Mutations in a minibinder against Bacillus subtilis YqhY

The target was YqhY, an uncharacterized protein from Bacillus subtilis. The site on it combined a short strand, open to backbone pairing, with a neighbouring helical surface where hydrophobic side chains lay among polar ones. Every structure and outcome described here was computed, and none was measured.

Target sequence: MKDNSLLKMDHEDTHLGKVEIAPEVIEVIAGIAASEVDGVAEMRGNFATGVVERFGKVNHGKGVKVDLADDGITIDVYCVVTFGVSIPKVAASVQENIRQTLLNMTSLSINEINIHIVGIQFDTKAQEVQIDEEM

Starting binder, 94 residues: DPTYILALTGNPDEDALAALFFFVRSNPSPRARRVGREIYREIAERIERGAPDPVGDAELRLRRAAARLARRDPQSARNLRTLAELMRHIRLEQ

A model of the two together, with the target as the first chain:
Amino acid sequence: MKDNSLLKMDHEDTHLGKVEIAPEVIEVIAGIAASEVDGVAEMRGNFATGVVERFGKVNHGKGVKVDLADDGITIDVYCVVTFGVSIPKVAASVQENIRQTLLNMTSLSINEINIHIVGIQFDTKAQEVQIDEEM
Amino acid sequence: DPTYILALTGNPDEDALAALFFFVRSNPSPRARRVGREIYREIAERIERGAPDPVGDAELRLRRAAARLARRDPQSARNLRTLAELMRHIRLEQ
């Protein structure tokens, strides 16, 4: 009885309303998807203004901008890649993973996903510990 | 017509259930959808009875399901992990 709303989502006797997803949810999901890709070292906001990231918090939306225009959704992703990777291949993987993840989690189709490589991380601690590979 | 909204509203219980609802509605894998429905139902029940930290419980359940599926359905496991990270975000931003 408690899961009736979930079981009846596709019931033909109900009138389906509009579906809306807030831009900040898109930013968070895209940020998570980008950070999962091998070769992405971190997400980095490109702020030249006074916008302040909150210290000590995980910000999954960092480095993602979503623009909702009349002609569709555009996502801009700003990330730092690991030294030695193929930038074109990493960028394509980030783009594909964002597209697939948003489709699979929200049914959204995105018009345009732009990947901005804003830095390269030189890894001085690569062999220290690998215990966080599967969080 | 009603509007179904997925947002970060400041109510973590509602935001978590909305995220699970959209995942179940959207994911192409019948196995992933079944996992999502089971977790949705359990978390909704825990919310109703006032159990502590239902969003954290949702995160844990999603990560366990992703681990179980990692070899046989890696795409679904990845999507379940992404949803678990969204639960963590919802919990920490509230």
């Amino acid at each position: 009885m408690k899961d009736n709303s979930l079981l009846k989502m596709d019931h033909e006797d109900t009138h389906l309303g509009k579906v809306e997803i807030a831009p900040e949810v898109i930013e968070v999901i895209a940020g998570i998807a980008a950070s999962e890709v091998d070769g992405v070292a971190e997400m980095r906001g490109n702020f030249a203004t006074g916008v302040v990231e909150r210290f000590g918090k995980v910000n999954h939306g960092k480095g993602v901008k979503v623009d909702l225009a009349d002609d569709g959704i555009t996502i801009d992703v700003y990330c730092v890649v690991t030294f030695g990777v193929s930038i074109p291949k990493v960028a394509a993987s980030v783009q594909e993973n964002i597209r697939q993840t948003l489709l699979n989690m929200t049914s959204l189709s995105i018009n345009e996903i732009n990947i901005h490589i804003v830095g390269i991380q030189f890894d001085t601690k690569a062999q220290e510990v690998q215990i966080d590979e599967e969080m | 017509d009603p509007t179904y909204i997925l947002a970060l509203t400041g109510n973590p219980d509602e935001d978590a259930l909305a995220a699970l609802f959209f995942f179940v509605r959207s994911n192409p894998s019948p196995r992933a959808r079944r996992v999502g429905r089971e977790i949705y139902r359990e978390i909704a029940e825990r919310i109703e009875r006032g159990a502590p930290d239902p969003v954290g419980d949702a995160e844990l359940r999603l990560r366990r399901a992703a681990a179980r599926l990692a070899r046989r359905d890696p795409q679904s496991a990845r999507n379940l992990r992404t949803l678990a990270e969204l639960m963590r975000h919802i919990r920490l931003e509230q």

In the starting model, the binder's first strand paired with the backbone of target Lys18, Glu20 and Ala22. The end of its first helix and the following loop met target Asn104 to Ser107, while its fourth helix lay across target Val28, Ile29, Ile32 and Met105. Each variant was made from, and compared with, the best design so far, called the parent sequence.

L8H, in the loop after the binder's first strand, was predicted to impair binding severely. Leu8 had rested against target Glu24 and Val25, whereas the histidine variant could not be placed reliably on the target. A polar imidazole was probably a poor partner for the valine and the aliphatic part of the glutamate. Leucine stayed.

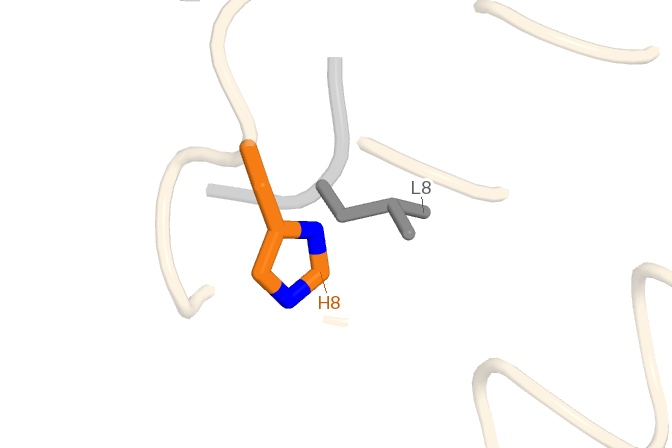
The L8H position, with the old side chain in gray and the new in orange; target residues, blue when shown, are too distant to appear here. Each close-up shows one of several predicted models, with close polar atoms joined by dashes; the text goes by what most predictions agree on, which may be fewer bonds.

I5V, in the first strand, was predicted to improve binding and entered the parent sequence. Ile5 had only grazed target Glu20, while Val5 packed against target Leu6. Both side chains are beta-branched and suit a strand, so the smaller one may have fitted better while preserving the backbone pairing.

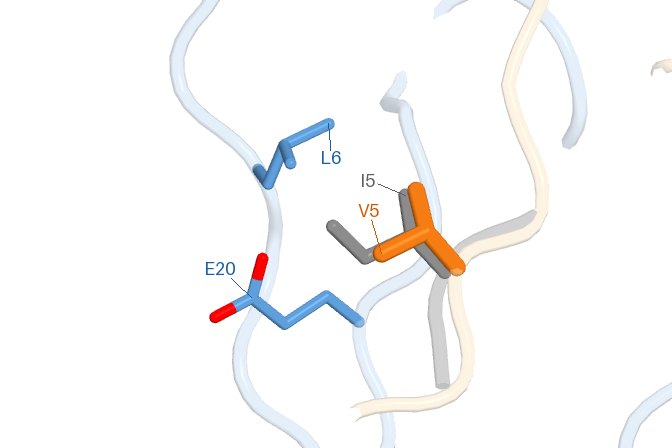
I5V with target Leu6 and Glu20.

N79Q, in the fourth helix, was far inferior by the score and was dropped. Asn79 had hydrogen-bonded to target Asn104, but glutamine merely touched it. The binder shifted, its Leu8 traded packing on target Glu24 and Val25 for Val28, and its Ser26 lost a bond to the backbone of target Ser107. The extra methylene plausibly carried the amide out of bonding position.

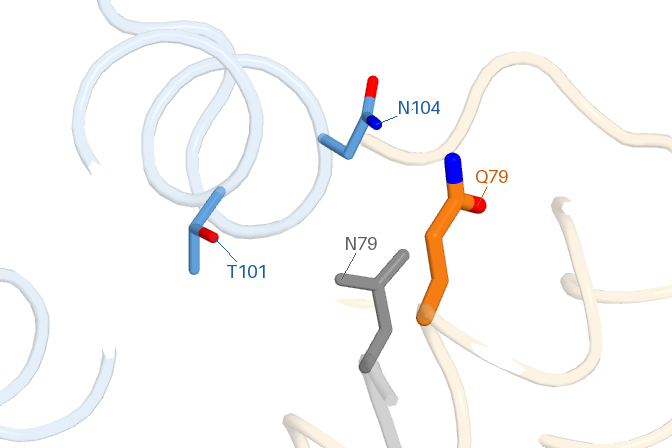
N79Q with target Thr101 and Asn104.

E93N, near the binder's C terminus, was slightly superior by the score and was kept. Glu93 had hardly reached target His60. Asn93 lay against target Lys57 and hydrogen-bonded to the backbone of Val58, which may have helped to tether the binder's tail to this loop.

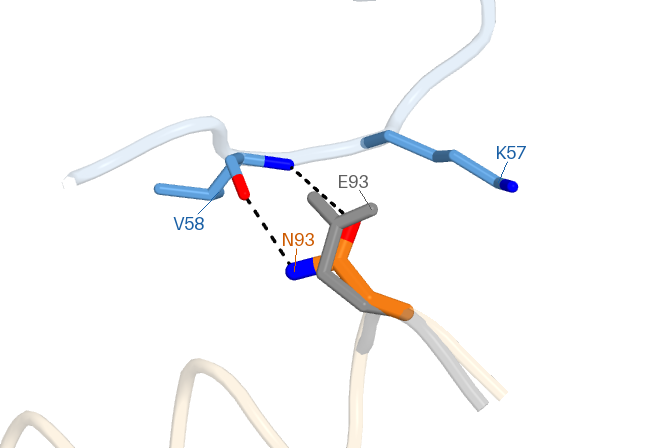
E93N with target Lys57 and Val58.

Together, L17W and S26Q in the first helix and R78N in the fourth were predicted to impair binding greatly, and none was retained. In the parent sequence, Leu17 had no consistent target contact, Ser26 nestled against target Met105 to Ser107 and bonded to Ser107, and Arg78 formed a salt bridge with target Glu36 and a hydrogen bond with Asn97. The variant gave no trustworthy complex. Crowding at position 26, loss of the arginine or a fold disturbed by tryptophan could each have contributed.

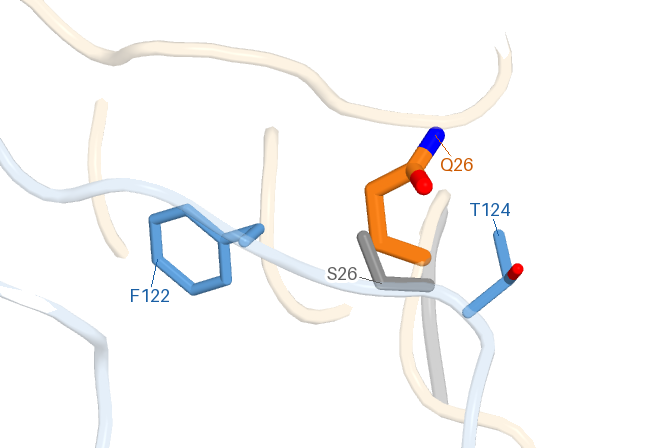
S26Q with target Phe122 and Thr124, the old binder overlaid on the new pose.

N79D was also far inferior by the score, so Asn79 remained. The parent's hydrogen bond to target Asn104 gave way to a model with no dependable binding arrangement. Aspartate matches asparagine in size, but it is charged and its side chain cannot donate a hydrogen bond. Taken with N79Q, this suggested that both reach and a neutral amide mattered here.

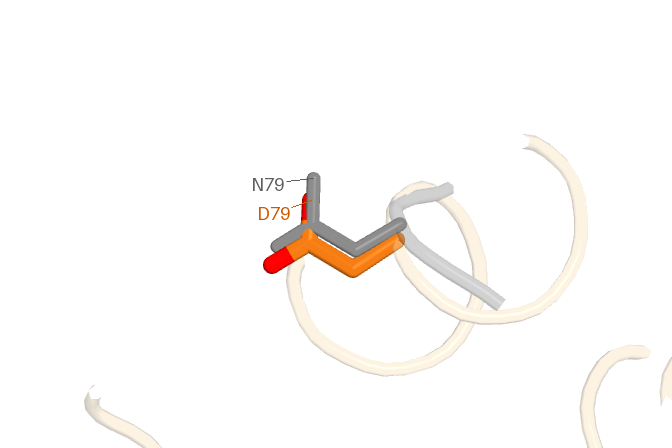
The N79D position, with no target residue near enough to draw.

A large impairment of binding was predicted for Y4I, D13R and T82I combined, and the variant was discarded. In the strand, Ile4 kept the backbone bonds to target Lys18 and Glu20, and position 13 in the first helix made no lasting contact either way. In the fourth helix, Ile82 retained threonine's packing on target Ile32, Thr101 and Met105 and also reached Ala33, but had no hydroxyl to bond with Glu36. The binder moved, and its Arg78, Asn79 and Glu85 lost their polar links to target Glu36, Asn104 and His60, respectively, although its Arg81 gained a salt bridge to Glu36. T82I was a plausible cause, but no variant isolated it.

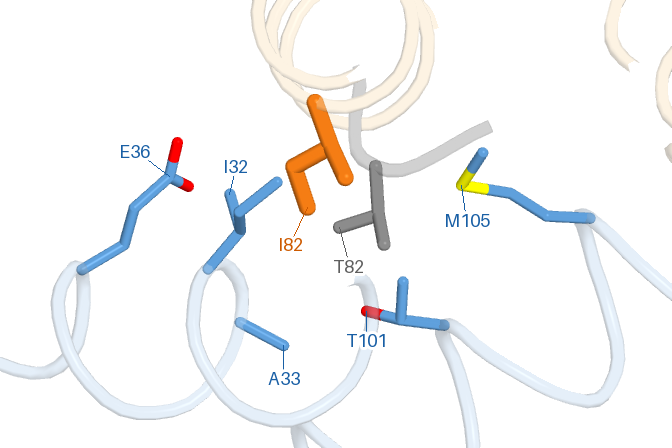
T82I with target Ile32, Ala33, Glu36, Thr101 and Met105.

L8F was superior by the score and joined the parent sequence. Phenylalanine kept leucine's contacts with target Glu24 and Val25 and extended to Val28. The larger nonpolar side chain apparently covered more of this helical patch, suggesting that histidine's problem had been polarity rather than its ring shape.

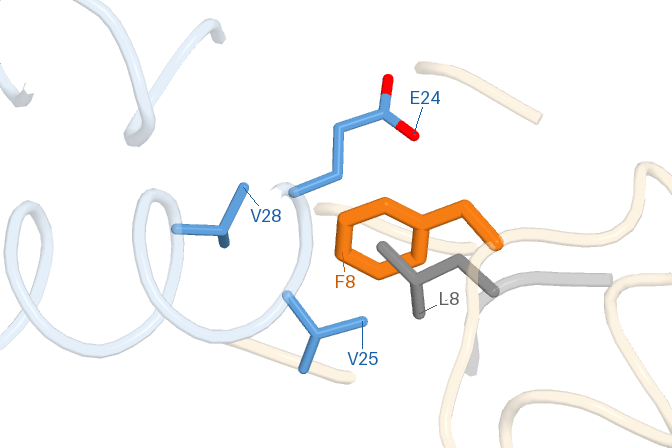
L8F with target Glu24, Val25 and Val28.

E85R, a charge reversal in the fourth helix, left predicted binding about the same and was not adopted. Glu85 had touched target Ile32 and hydrogen-bonded to His60. Arginine kept the Ile32 contact but paired with target Glu36 instead, so one polar interaction may simply have replaced another.

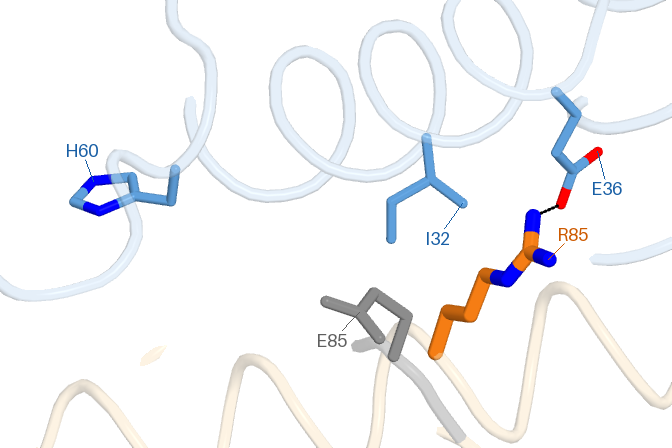
E85R with target Ile32, Glu36 and His60.

E85Q likewise came out about level by the score, and glutamate stayed. Glutamine reproduced the packing on target Ile32 and His60 and the hydrogen bond to His60. Since negative, positive and neutral residues fared alike, a long side chain lying on Ile32 seemed more relevant than its charge.

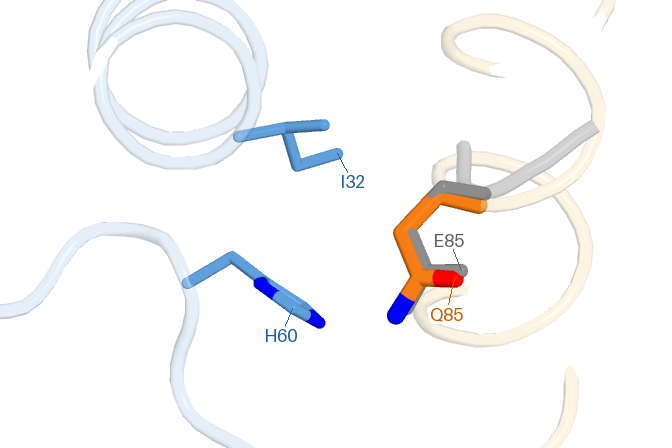
E85Q with target Ile32 and His60.

D1S, S26A and R78K were jointly predicted to improve binding slightly, and all were carried forward. At the N terminus, Ser1 only brushed target Gly17, where aspartate had packed. Ala26 gave up serine's hydrogen bonds yet still sat against target Met105, Thr106 and Ser107. Lys78 hydrogen-bonded to target Asn97, which Arg78 had merely rested on in this parent sequence. The gain could not be assigned to one mutation, but the hydroxyl at position 26 appeared dispensable.

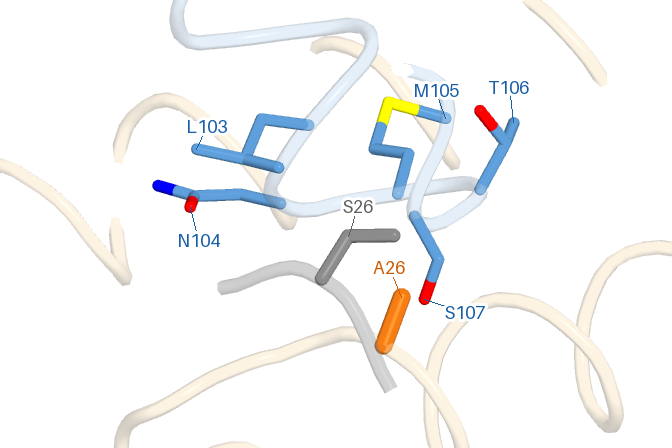
S26A with target Leu103 through Ser107.

M87I, in the fourth helix, made little difference to predicted binding and was left out. Neither side chain contacted the target consistently. Elsewhere, binder Arg25 gained a bond to target His11 and binder Asn93 lost its bond to target Val58, changes that the contacts at position 87 did not explain.

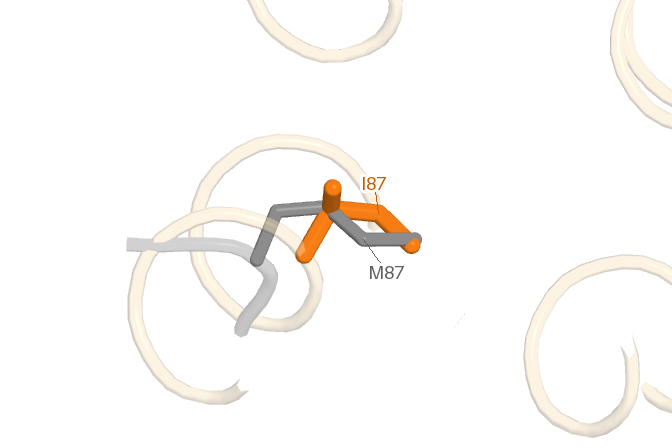
The M87I position, with no target residue within drawing distance.

The variant carrying Y4H, H89V and N93I roughly tied with the parent sequence by the score and did not replace it. His4 bonded to target His15 and kept the backbone pairing with Glu20, but not with Lys18. In the fourth helix, Val89 still packed on target Val28 and His60, while in the tail Ile93 met target Phe55 instead of Lys57. Both positions lost their hydrogen bonds to the backbone of target Val58, perhaps offsetting the new contacts.

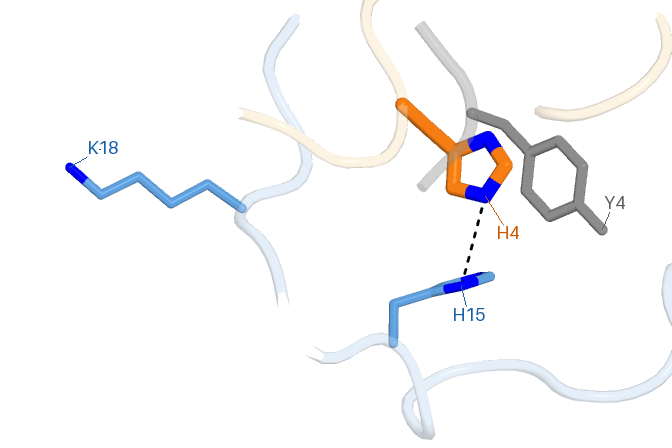
Y4H with target His15 and Lys18.

R25H, in the first helix, was predicted neither to improve nor to impair binding appreciably, so arginine was retained. Arg25 had leaned on target Val19, whereas histidine lay against target Leu16. Binder Tyr4 and Phe21 also reached Leu16, while binder Glu85 lost contact with target His60, in what looked like an even exchange.

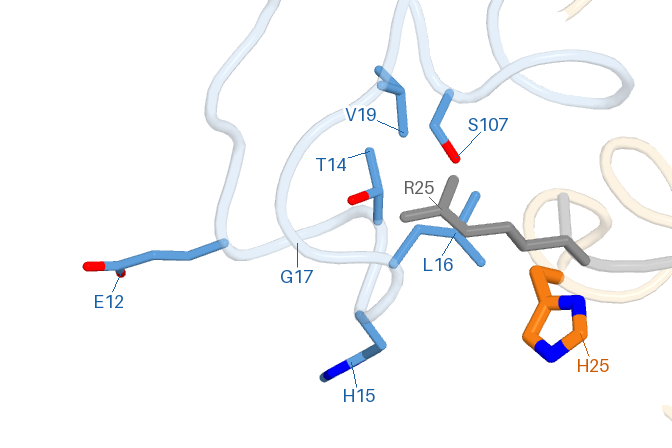
R25H with nearby target residues, including His15, Leu16 and Val19.

The best design overall carried D1S, I5V, L8F, S26A, R78K and E93N. It was far superior to the start by the score, and its interface was predicted with confidence.

Final sequence: SPTYVLAFTGNPDEDALAALFFFVRANPSPRARRVGREIYREIAERIERGAPDPVGDAELRLRRAAARLARRDPQSAKNLRTLAELMRHIRLNQ

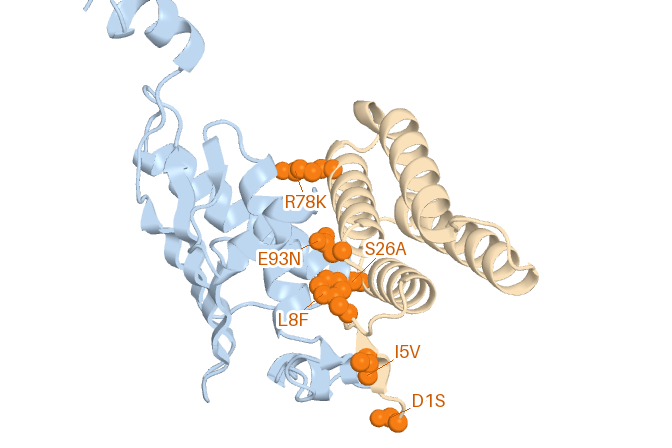
The final complex, with the target in pale blue, the binder in pale orange and the side chains that differ from the start as orange spheres.

Against this target, the predictions favored a binder whose positions 2, 4 and 6 paired through the backbone with target Lys18 to Ala22, with valine at 5 and a large nonpolar side chain at 8 covering target Val25 and Val28. Binder Phe22, Phe23, Leu83 and Leu86 supplied further hydrophobic packing, though they were never varied. Around these, the models favored asparagine at 79 for target Asn104 and, slightly, asparagine at 93 for the backbone of target Val58. A small residue at 26 and threonine at 82 also looked preferable, on the weaker evidence of combined mutations. Positions 25, 85 and 87 tolerated the replacements tried. The clearest things to avoid were a polar ring at position 8 and a longer or negatively charged side chain at position 79.